# Side-chain substitutions in a minibinder for Bartonella PhoE

The target is the broad specificity phosphatase PhoE from Bartonella.

Target sequence: MAEIIIMTHGMTRAEQRGIFPGNESLDSDVLLPEKFSVQKGMNVVCANLTSSIRTVELLGLDFKIDFSIPVIDYGHWQRKALKELANEEEDELEQWLSDPYSAPHGGTSFKTLYDKTVDWLEQANYAEPTLIVADANFLRMVMIDVLKAPLSSLFKIDIAPLTSIKFVKRHDHSKISLFPSNIE

Starting binder sequence: MSIEEVLEQNPEKTQWEKDMFEVVVKFAKREFKRLVKELKEDDDYEGLSDEEIKEKAYQLVLEEGDFELGVVDLFFPDEELKQKFLEEQIRNN

Predicted complex (target, then binder):
Amino acid sequence: MAEIIIMTHGMTRAEQRGIFPGNESLDSDVLLPEKFSVQKGMNVVCANLTSSIRTVELLGLDFKIDFSIPVIDYGHWQRKALKELANEEEDELEQWLSDPYSAPHGGTSFKTLYDKTVDWLEQANYAEPTLIVADANFLRMVMIDVLKAPLSSLFKIDIAPLTSIKFVKRHDHSKISLFPSNIE
Amino acid sequence: MSIEEVLEQNPEKTQWEKDMFEVVVKFAKREFKRLVKELKEDDDYEGLSDEEIKEKAYQLVLEEGDFELGVVDLFFPDEELKQKFLEEQIRNN
């Protein structure tokens, strides 16, 4: 597989409002790096998320949607306030926070998202260097798999919006490379 | 330091991050109270003082909450400040 760079989408309205995501677009105050560029001939794809699509559009990039990239579904918690659930579904929210195998919302557990991401990494085969714009949970799961970390590491990985990480596949292992962001 | 003061010192955090911090601390406090009651009724801990039971309960909250308490790390510049805050909010409250 050619090198891939995974970039997280810009800040969303859900994060600004303290609600569980229901496919919100970017916050109106998102600032993109002015100096961001891709190397000549680099393939650009994004996850099937409004936030990811909007991010590549704002970067001025030609792109395709890759429907194989896993996305998390928050089920009946979509668009609900975190603080509202902390009062109305207190035990369910506590279960979700303490057990990454749980899906009290009826959607995608973190474990299911991780398993799908592992399968995606094994089957992904881009012919050319590729930029992928996706959500932070996908990037966290890629990092967890590459590092052979326990899934419990999920909340220890803080990823800012518009963070890019390079992934390089080797024979028996994969490598993560960090590079400076072009932020002003 | 209060929760409000911590949030004020972290103005760059999103509303999601701030709400998650408050919720995680709330659940840690609830679990601490539950464990104190449970340990007071457990024959294996017969003979411990109230303070010894509280200390044991607090250490169990920290150990068992390692997954979600990672959210709290993001709000403190160093471990000492975090530990002081958690002790004040969970154990001493």
């Amino acid at each position: 597989m050619a090198e891939i760079i995974i970039m997280t989408h810009g800040m969303t309205r859900a994060e600004q409002r303290g609600i569980f995501p229901g496919n919100e677009s970017l916050d109106s105050d998102v600032l993109l790096p002015e100096k961001f560029s891709v190397q000549k001939g680099m393939n650009v794809v994004c996850a099937n998320l409004t936030s990811s699509i909007r991010t590549v559009e704002l970067l001025g990039l030609d792109f395709k949607i890759d429907f194989s990239i896993p996305v998390i579904d928050y089920g009946h918690w979509q668009r609900k306030a975190l603080k509202e659930l902390a009062n109305e579904e207190e035990d369910e929210l506590e279960q979700w926070l303490s057990d990454p195998y749980s899906a009290p919302h009826g959607g995608t557990s973190f474990k299911t998202l991780y398993d799908k991401t592992v399968d995606w990494l094994e089957q992904a085969n881009y012919a050319e260097p590729t930029l992928i714009v996706a959500d932070a949970n996908f990037l966290r799961m890629v990092m967890i798999d590459v590092l052979k970390a326990p899934l419990s590491s999920l909340f220890k990985i803080d990823i800012a919006p518009l963070t890019s990480i390079k992934f390089v596949k080797r024979h028996d292992h994969s490598k993560i490379s960090l590079f400076p962001s072009n932020i002003e | 330091m209060s929760i409000e003061e911590v949030l004020e010192q972290n103005p760059e955090k999103t509303q999601w991050e701030k709400d998650m911090f408050e919720v995680v601390v709330k659940f840690a406090k609830r679990e601490f109270k539950r464990l104190v009651k449970e340990l007071k009724e457990d024959d294996d801990y017969e003979g411990l003082s109230d303070e010894e039971i509280k200390e044991k309960a607090y250490q169990l909250v920290l150990e068992e909450g390692d997954f979600e308490l990672g959210v709290v790390d993001l709000f403190f510049p160093d471990e000492e400040l975090k530990q002081k805050f958690l002790e004040e909010q969970i154990r001493n409250n």

Every structure and binding effect described here is a computed prediction, and none has been measured.

## Step 1: W16V and F67N

Q: Claim: the W16V/F67N variant is a better predicted binder than the running best, here the starting design. Agree or disagree?

A: Disagree; it is predicted to bind far worse, and the starting design stays. Binder Trp16, on helix 2, lies against target Glu15, Gly18, Ile19, Phe20 and Leu82. Binder Phe67, on helix 3, fills a largely nonpolar patch around target Leu97, Pro100, Leu154 and Phe155. The variant cannot be placed reliably on the target. Losing both large rings probably removes important anchors, though their separate contributions are unknown.

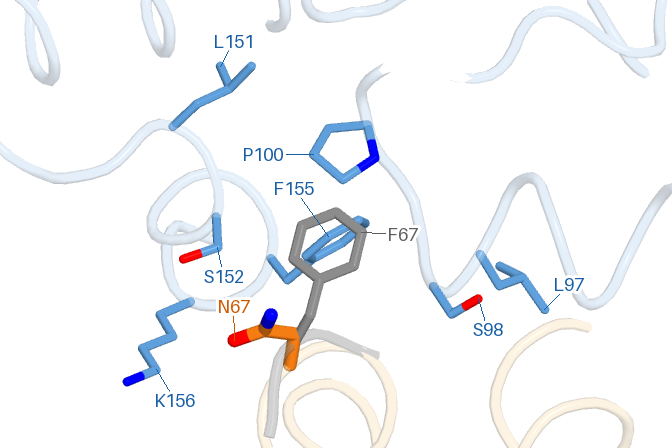
F67N near target Leu97, Pro100 and Phe155, with the old side chain gray, the new one orange and target residues blue. Each close-up shows one of several predicted models, with close polar atoms joined by dashes; the text goes by what most predictions agree on, which may be fewer bonds.

## Step 2: F27H and F67M

Q: What impact do F27H and F67M have on predicted binding strength?

A: It is essentially unaffected, and neither is kept. On helix 2, binder Phe27 touches target Glu90, Leu93, Glu94 and Leu97, whereas histidine reaches only Glu94, forming a hydrogen bond. Binder Met67 gives up target Leu97 and Ser98 but holds the rest of its patch. The new bond and methionine's flexible, nonpolar chain may offset the lost packing.

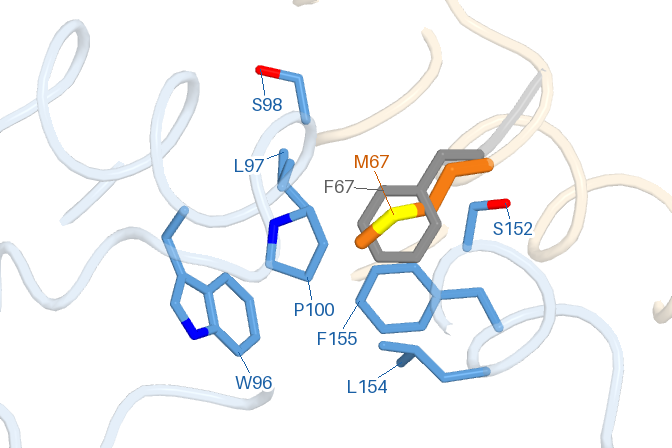
F67M near target Leu97, Pro100, Leu154 and Phe155.

## Step 3: F27E and E68R

Q: Would F27E with E68R make the binder better?

A: Probably not; it looks worse in the prediction and is dropped. Binder Glu27 loses the target leucines and puts a negative charge beside target Glu94, a likely penalty. On helix 3, binder Arg68 still touches target Leu97 and now hydrogen-bonds to Ser98, but any benefit is outweighed.

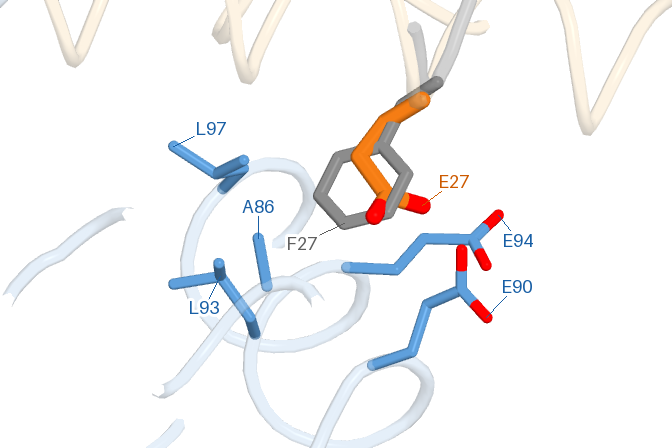
F27E near target Glu90, Leu93, Glu94 and Leu97.

## Step 4: E17Q and L74M

Q: Do E17Q and L74M render the binder less effective at binding the target?

A: No, it is predicted to be more effective, and becomes the running best. Binder Glu17, on helix 2, sits close to the similarly charged target Asp158; neutral glutamine hydrogen-bonds to it instead. Binder Met74, on helix 3, touches Asp158 as leucine does. Relief of repulsion is the likelier explanation, though neither substitution is tested alone.

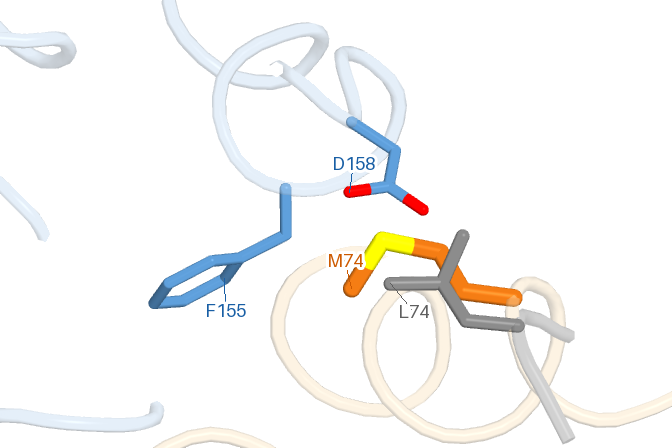
L74M near target Phe155 and Asp158.

## Step 5: Q17A and E22I

Q: Claim: the Q17A/E22I variant is a better predicted binder than the running best. Agree or disagree?

A: Disagree; predicted binding is worse, so both are discarded. Binder Ala17 cannot form glutamine's hydrogen bond to target Asp158. On helix 2, binder Ile22 only grazes target Lys83, where glutamate makes a salt bridge. Either lost polar pairing could account for the decline.

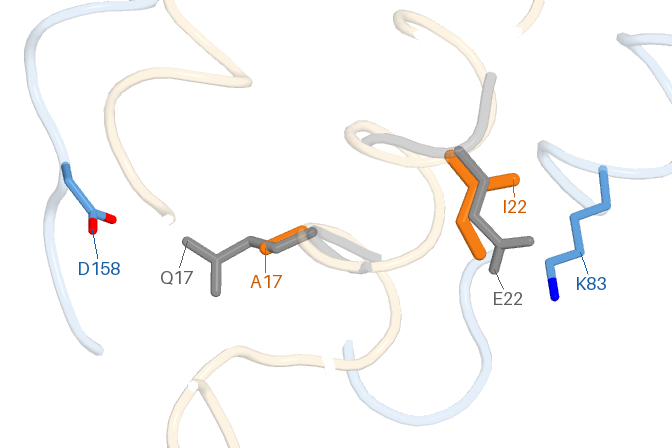
E22I and Q17A near target Lys83 and Asp158.

## Step 6: Q15D

Q: How does Q15D affect predicted binding strength?

A: It decreases, so glutamine stays. Binder Gln15, near the start of helix 2, makes a backbone-to-backbone hydrogen bond with target Glu15 and touches target Gln16, Arg17 and Gly18. With aspartate, that bond and the Gly18 contact disappear, and binder Lys13 and Gln17 lose hold of target Asp158. The shorter, acidic side chain appears to unsettle this whole end of the interface.

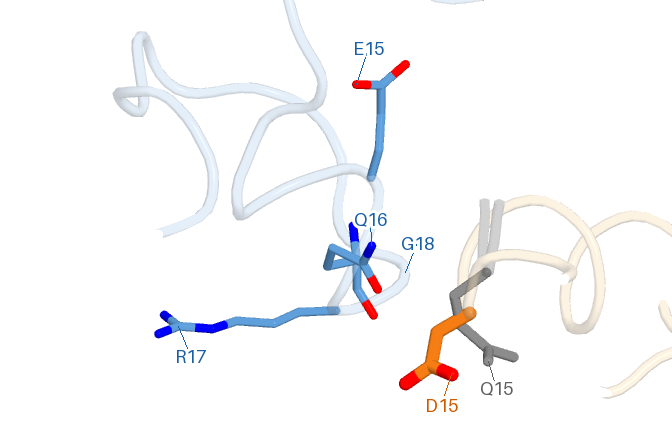
Q15D near target Glu15, Gln16, Arg17 and Gly18.

## Step 7: K26R and F27I

Q: Would K26R with F27I make the binder better?

A: Probably not; the modelled binding looks worse, and the running best stands. On helix 2, binder Arg26 preserves lysine's hydrogen bonds to target Asn87 and the Ala86 backbone, and its salt bridge to Glu90. Binder Ile27 touches only target Glu94. Its shorter reach, which misses target Leu93 and Leu97, is the more plausible cost.

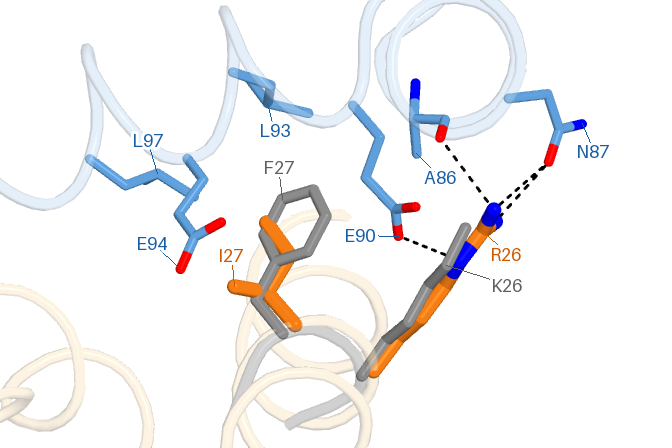
K26R and F27I near target Ala86, Asn87, Glu90, Leu93, Glu94 and Leu97.

## Step 8: E31Q

Q: Does E31Q render the binder less effective at binding the target?

A: No, it is computed to be more effective, and Gln31 is carried forward. Binder Glu31, on helix 2, lies close to negatively charged target Glu94. Glutamine makes no lasting target contact, but binder Arg34 now forms a salt bridge with Glu94. Removing a repulsive charge seems to help even when the replacement has no partner.

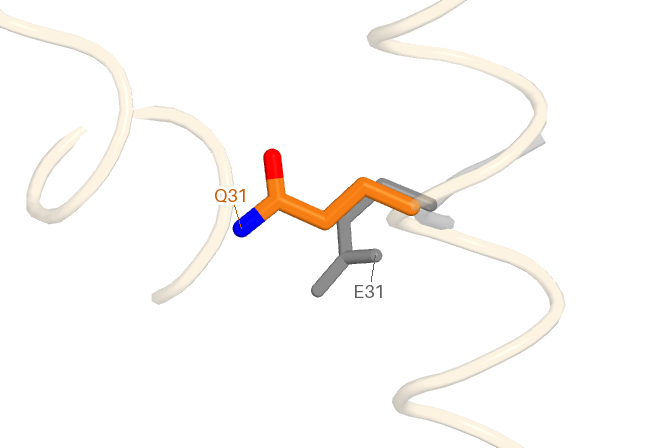
E31Q, with no target residue close enough to be drawn.

## Step 9: D19Y and D73N

Q: Claim: the D19Y/D73N variant is a better predicted binder than the running best. Agree or disagree?

A: Disagree; it is predicted to bind worse and is set aside. Binder Tyr19, on helix 2, keeps aspartate's contacts with target Leu82 and Lys83 and adds Gly18. Binder position 73, on helix 3, only brushes target Lys156 before and after. The contacts explain little, although removing acids near target lysines may weaken attraction.

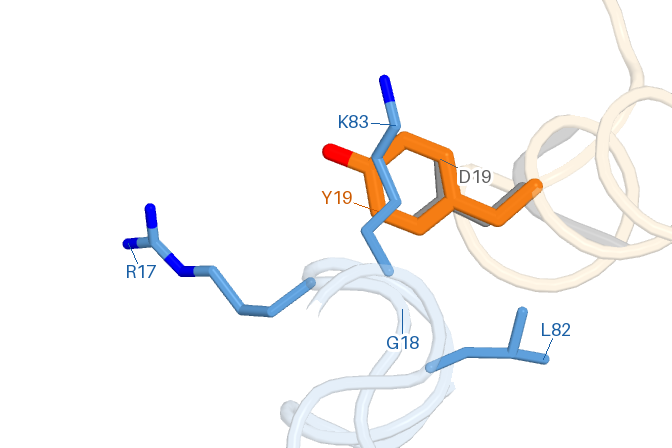
D19Y near target Arg17, Gly18, Leu82 and Lys83.

## Step 10: K26R

Q: What is the impact of K26R alone on predicted binding strength?

A: It is about the same, and lysine stays. Binder Arg26 again reproduces lysine's bonds to target Ala86, Asn87 and Glu90, with some extra packing against Ala86. Either long, positive side chain seems to suit this site, which points to F27I as the problem in step 7.

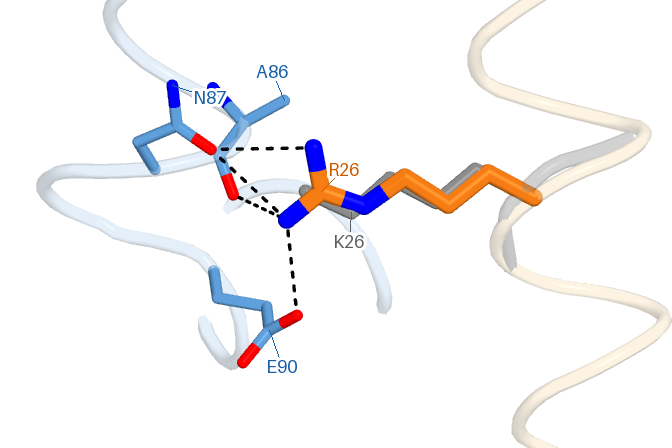
K26R near target Ala86, Asn87 and Glu90.

## Step 11: D73S

Q: Would D73S make the binder better?

A: Probably not; the prediction looks unchanged, so aspartate remains. Binder Asp73 has only a glancing contact with target Lys156, and serine has no consistent partner. This charge appears dispensable here, which casts suspicion on D19Y in step 9.

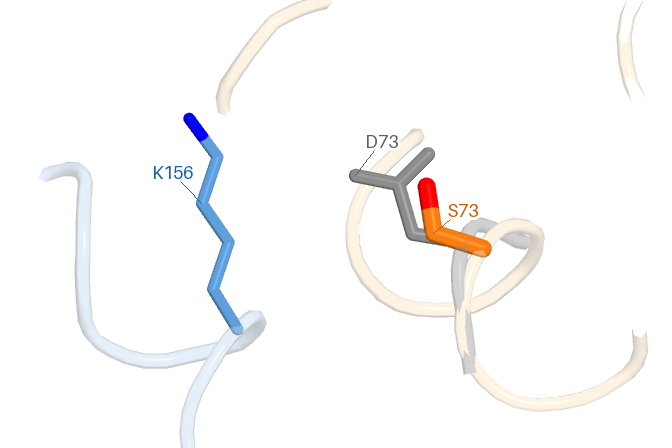
D73S near target Lys156.

## Step 12: F27N and M74I

Q: Do F27N and M74I render the binder less effective at binding the target?

A: Yes, it is predicted to be far less effective, and neither is kept. Binder Asn27 retains target Glu94 and Leu97 but loses Ala86, Glu90 and Leu93. Binder Val23 and Lys26 also lose their contact and hydrogen bond, respectively, with target Ala86. Binder Ile74 touches target Asp158 as methionine does, so the small, polar residue at 27 is the stronger suspect.

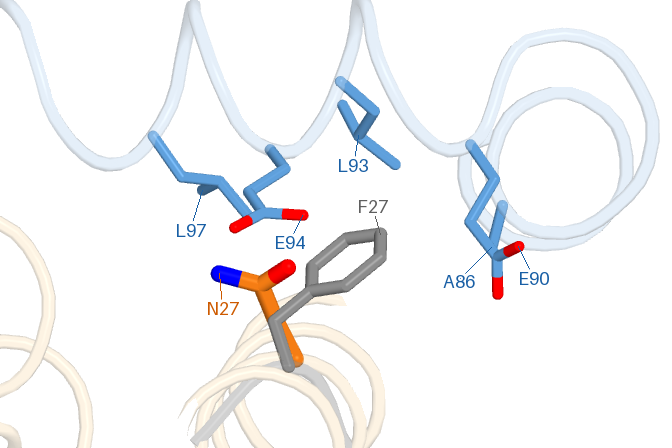
F27N near target Ala86, Glu90, Leu93, Glu94 and Leu97.

## Step 13: F27V and F67L

Q: Claim: the F27V/F67L variant is a better predicted binder than the running best. Agree or disagree?

A: Disagree; its computed binding is worse, and both phenylalanines stay. Binder Leu67 reaches the same target residues as the ring it replaces, while binder Val27 keeps only target Glu94. Valine is probably too short to span the site, though a looser fit at 67 could contribute.

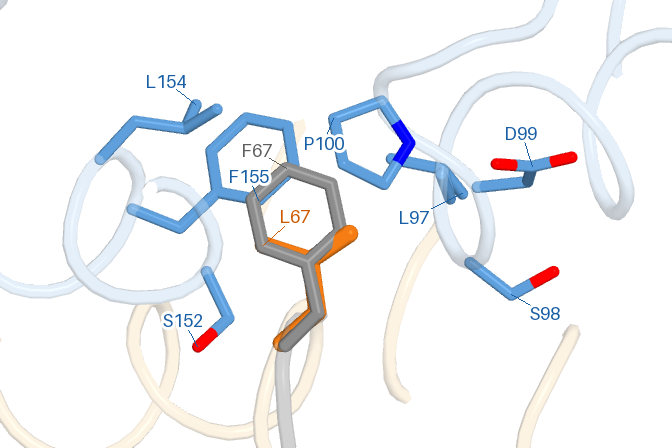
F67L near target Leu97, Pro100, Leu154 and Phe155.

## Step 14: K26R and F27L

Q: How do K26R and F27L affect predicted binding strength?

A: It decreases, and the pair is dropped. Binder Arg26 keeps its polar bonds, while binder Leu27 touches target Glu90 and Glu94 but misses Ala86, Leu93 and Leu97. Binder Met20, Val24 and Phe67 also lose some packing. Since K26R alone has little effect on this same design, F27L is the likely cause.

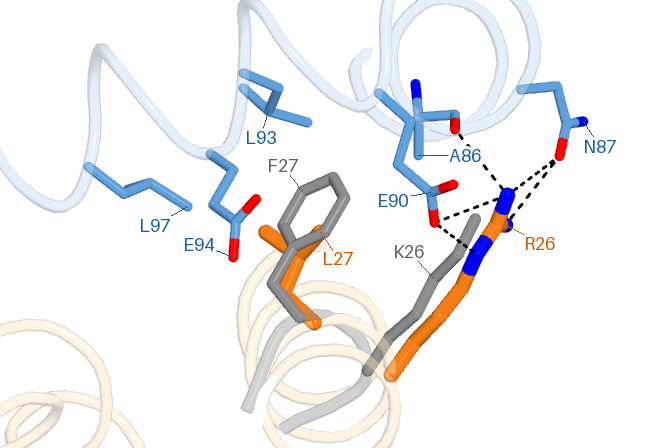
F27L and K26R near target Ala86, Asn87, Glu90, Leu93, Glu94 and Leu97.

## Step 15: Q17K and V71Y

Q: Would Q17K with V71Y make the binder better?

A: Probably not; predicted binding looks unchanged, and the running best stands. Binder Lys17 replaces the hydrogen bond to target Asp158 with a salt bridge, and also bonds to the target Ile159 backbone. On helix 3, binder Tyr71 rests against target Phe155 as valine does. The added bonds may barely repay the cost of shedding water, or the two substitutions may cancel.

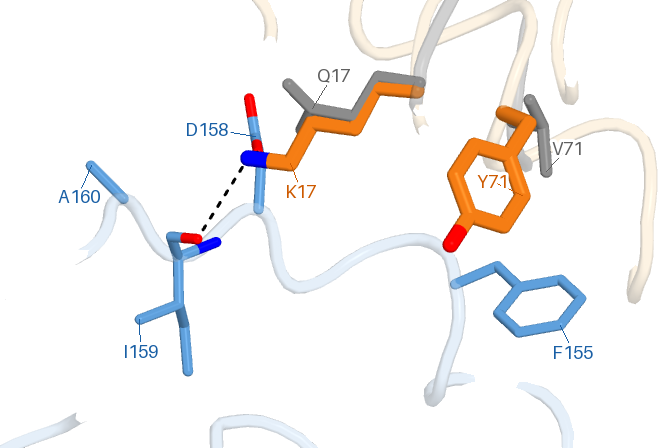
Q17K and V71Y near target Phe155, Asp158 and Ile159.

## Step 16: E68M and M74V

Q: Do E68M and M74V render the binder less effective at binding the target?

A: No, it is predicted to be more effective, and both enter the running best. Binder Met68 loses glutamate's contact with target Ser98 but offers Leu97 a nonpolar partner. Binder Val74 keeps target Asp158 and adds Lys156. New hydrogen bonds join binder Gln31 to target Glu94 and binder Asp66 to target Ser152. A better match to Leu97 and a snugger helix 3 are both plausible, and the credit cannot be divided.

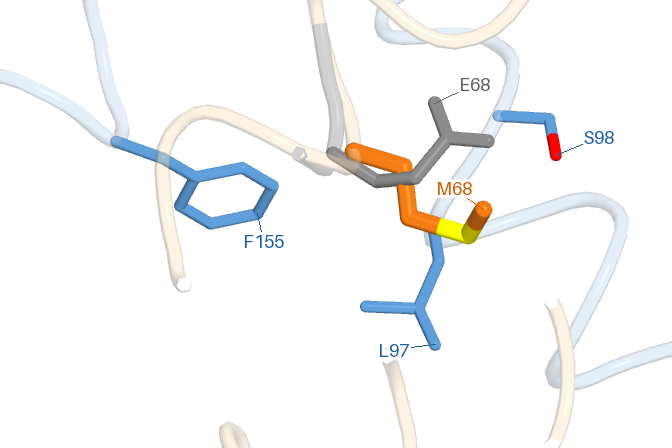
E68M near target Leu97, Ser98 and Phe155.

## Step 17: F27L and D66E

Q: Claim: the F27L/D66E variant is a better predicted binder than the running best. Agree or disagree?

A: Disagree; it is predicted to be about equal and is not adopted. Binder Leu27 again misses target Leu93 and Leu97. On helix 3, binder Glu66 only skims target Ser152, losing aspartate's hydrogen bond there and its salt bridge to Lys156. The contacts do not explain why these losses are tolerated, but the cost of leucine at 27 seems to depend on the surrounding sequence.

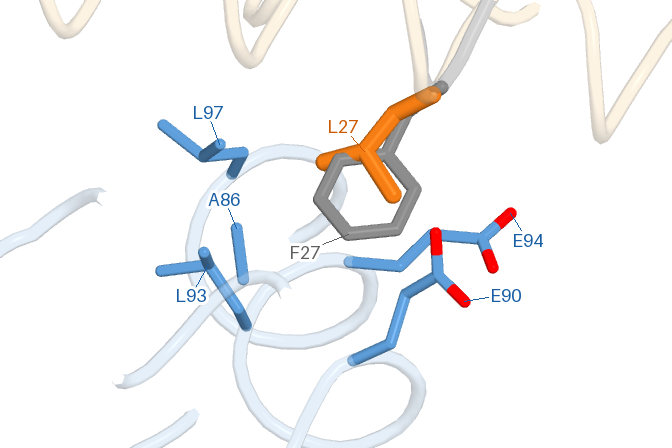
F27L near target Glu90, Leu93, Glu94 and Leu97.

## The overall best design

The design from step 16 is the best overall. It differs from the start by E17Q, E31Q, E68M and L74V, and is predicted to bind far better, with a confidently modelled interface.

Final binder sequence: MSIEEVLEQNPEKTQWQKDMFEVVVKFAKRQFKRLVKELKEDDDYEGLSDEEIKEKAYQLVLEEGDFMLGVVDVFFPDEELKQKFLEEQIRNN

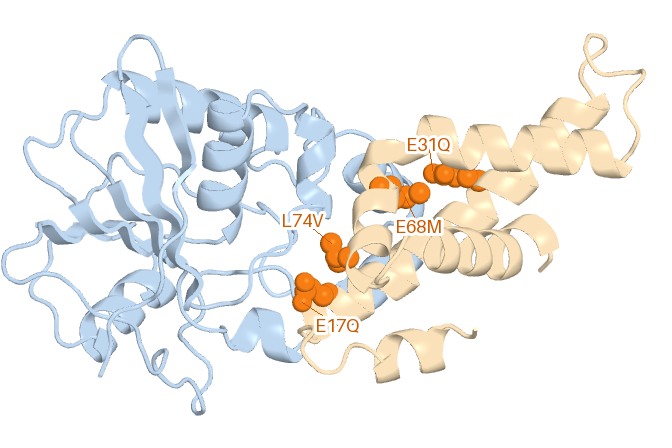
The final complex, with the target pale blue, the binder pale orange and side chains that differ from the start as orange spheres.

## What this target wants from a binder

The predictions favor large nonpolar side chains at binder positions 16, 27 and 67. Trp16 covers the patch around target Ile19 and Phe20, Phe27 reaches target Leu93 and Leu97, and Phe67 sits among target Pro100, Leu154 and Phe155. Binder Met20, Val23 and Val71 add packing, and the best design also has methionine at 68 and valine at 74. Histidine or leucine at 27 and methionine at 67 can be tolerated in some combinations.

Around this core, the predictions favor matched charges: lysine or arginine at binder position 26 facing target Glu90, binder Arg30 and Arg34 facing target Glu94, and acids at binder positions 19 and 22 facing target Lys83. Neutral glutamine suits binder positions 15, 17 and 31, while position 73 appears more permissive.

They disfavor acids at binder positions 17, 27 and 31, close to target Asp158 or Glu94, and aspartate at 15. They also argue against small or branched replacements for Phe27, and against stripping the rings from 16 and 67 together.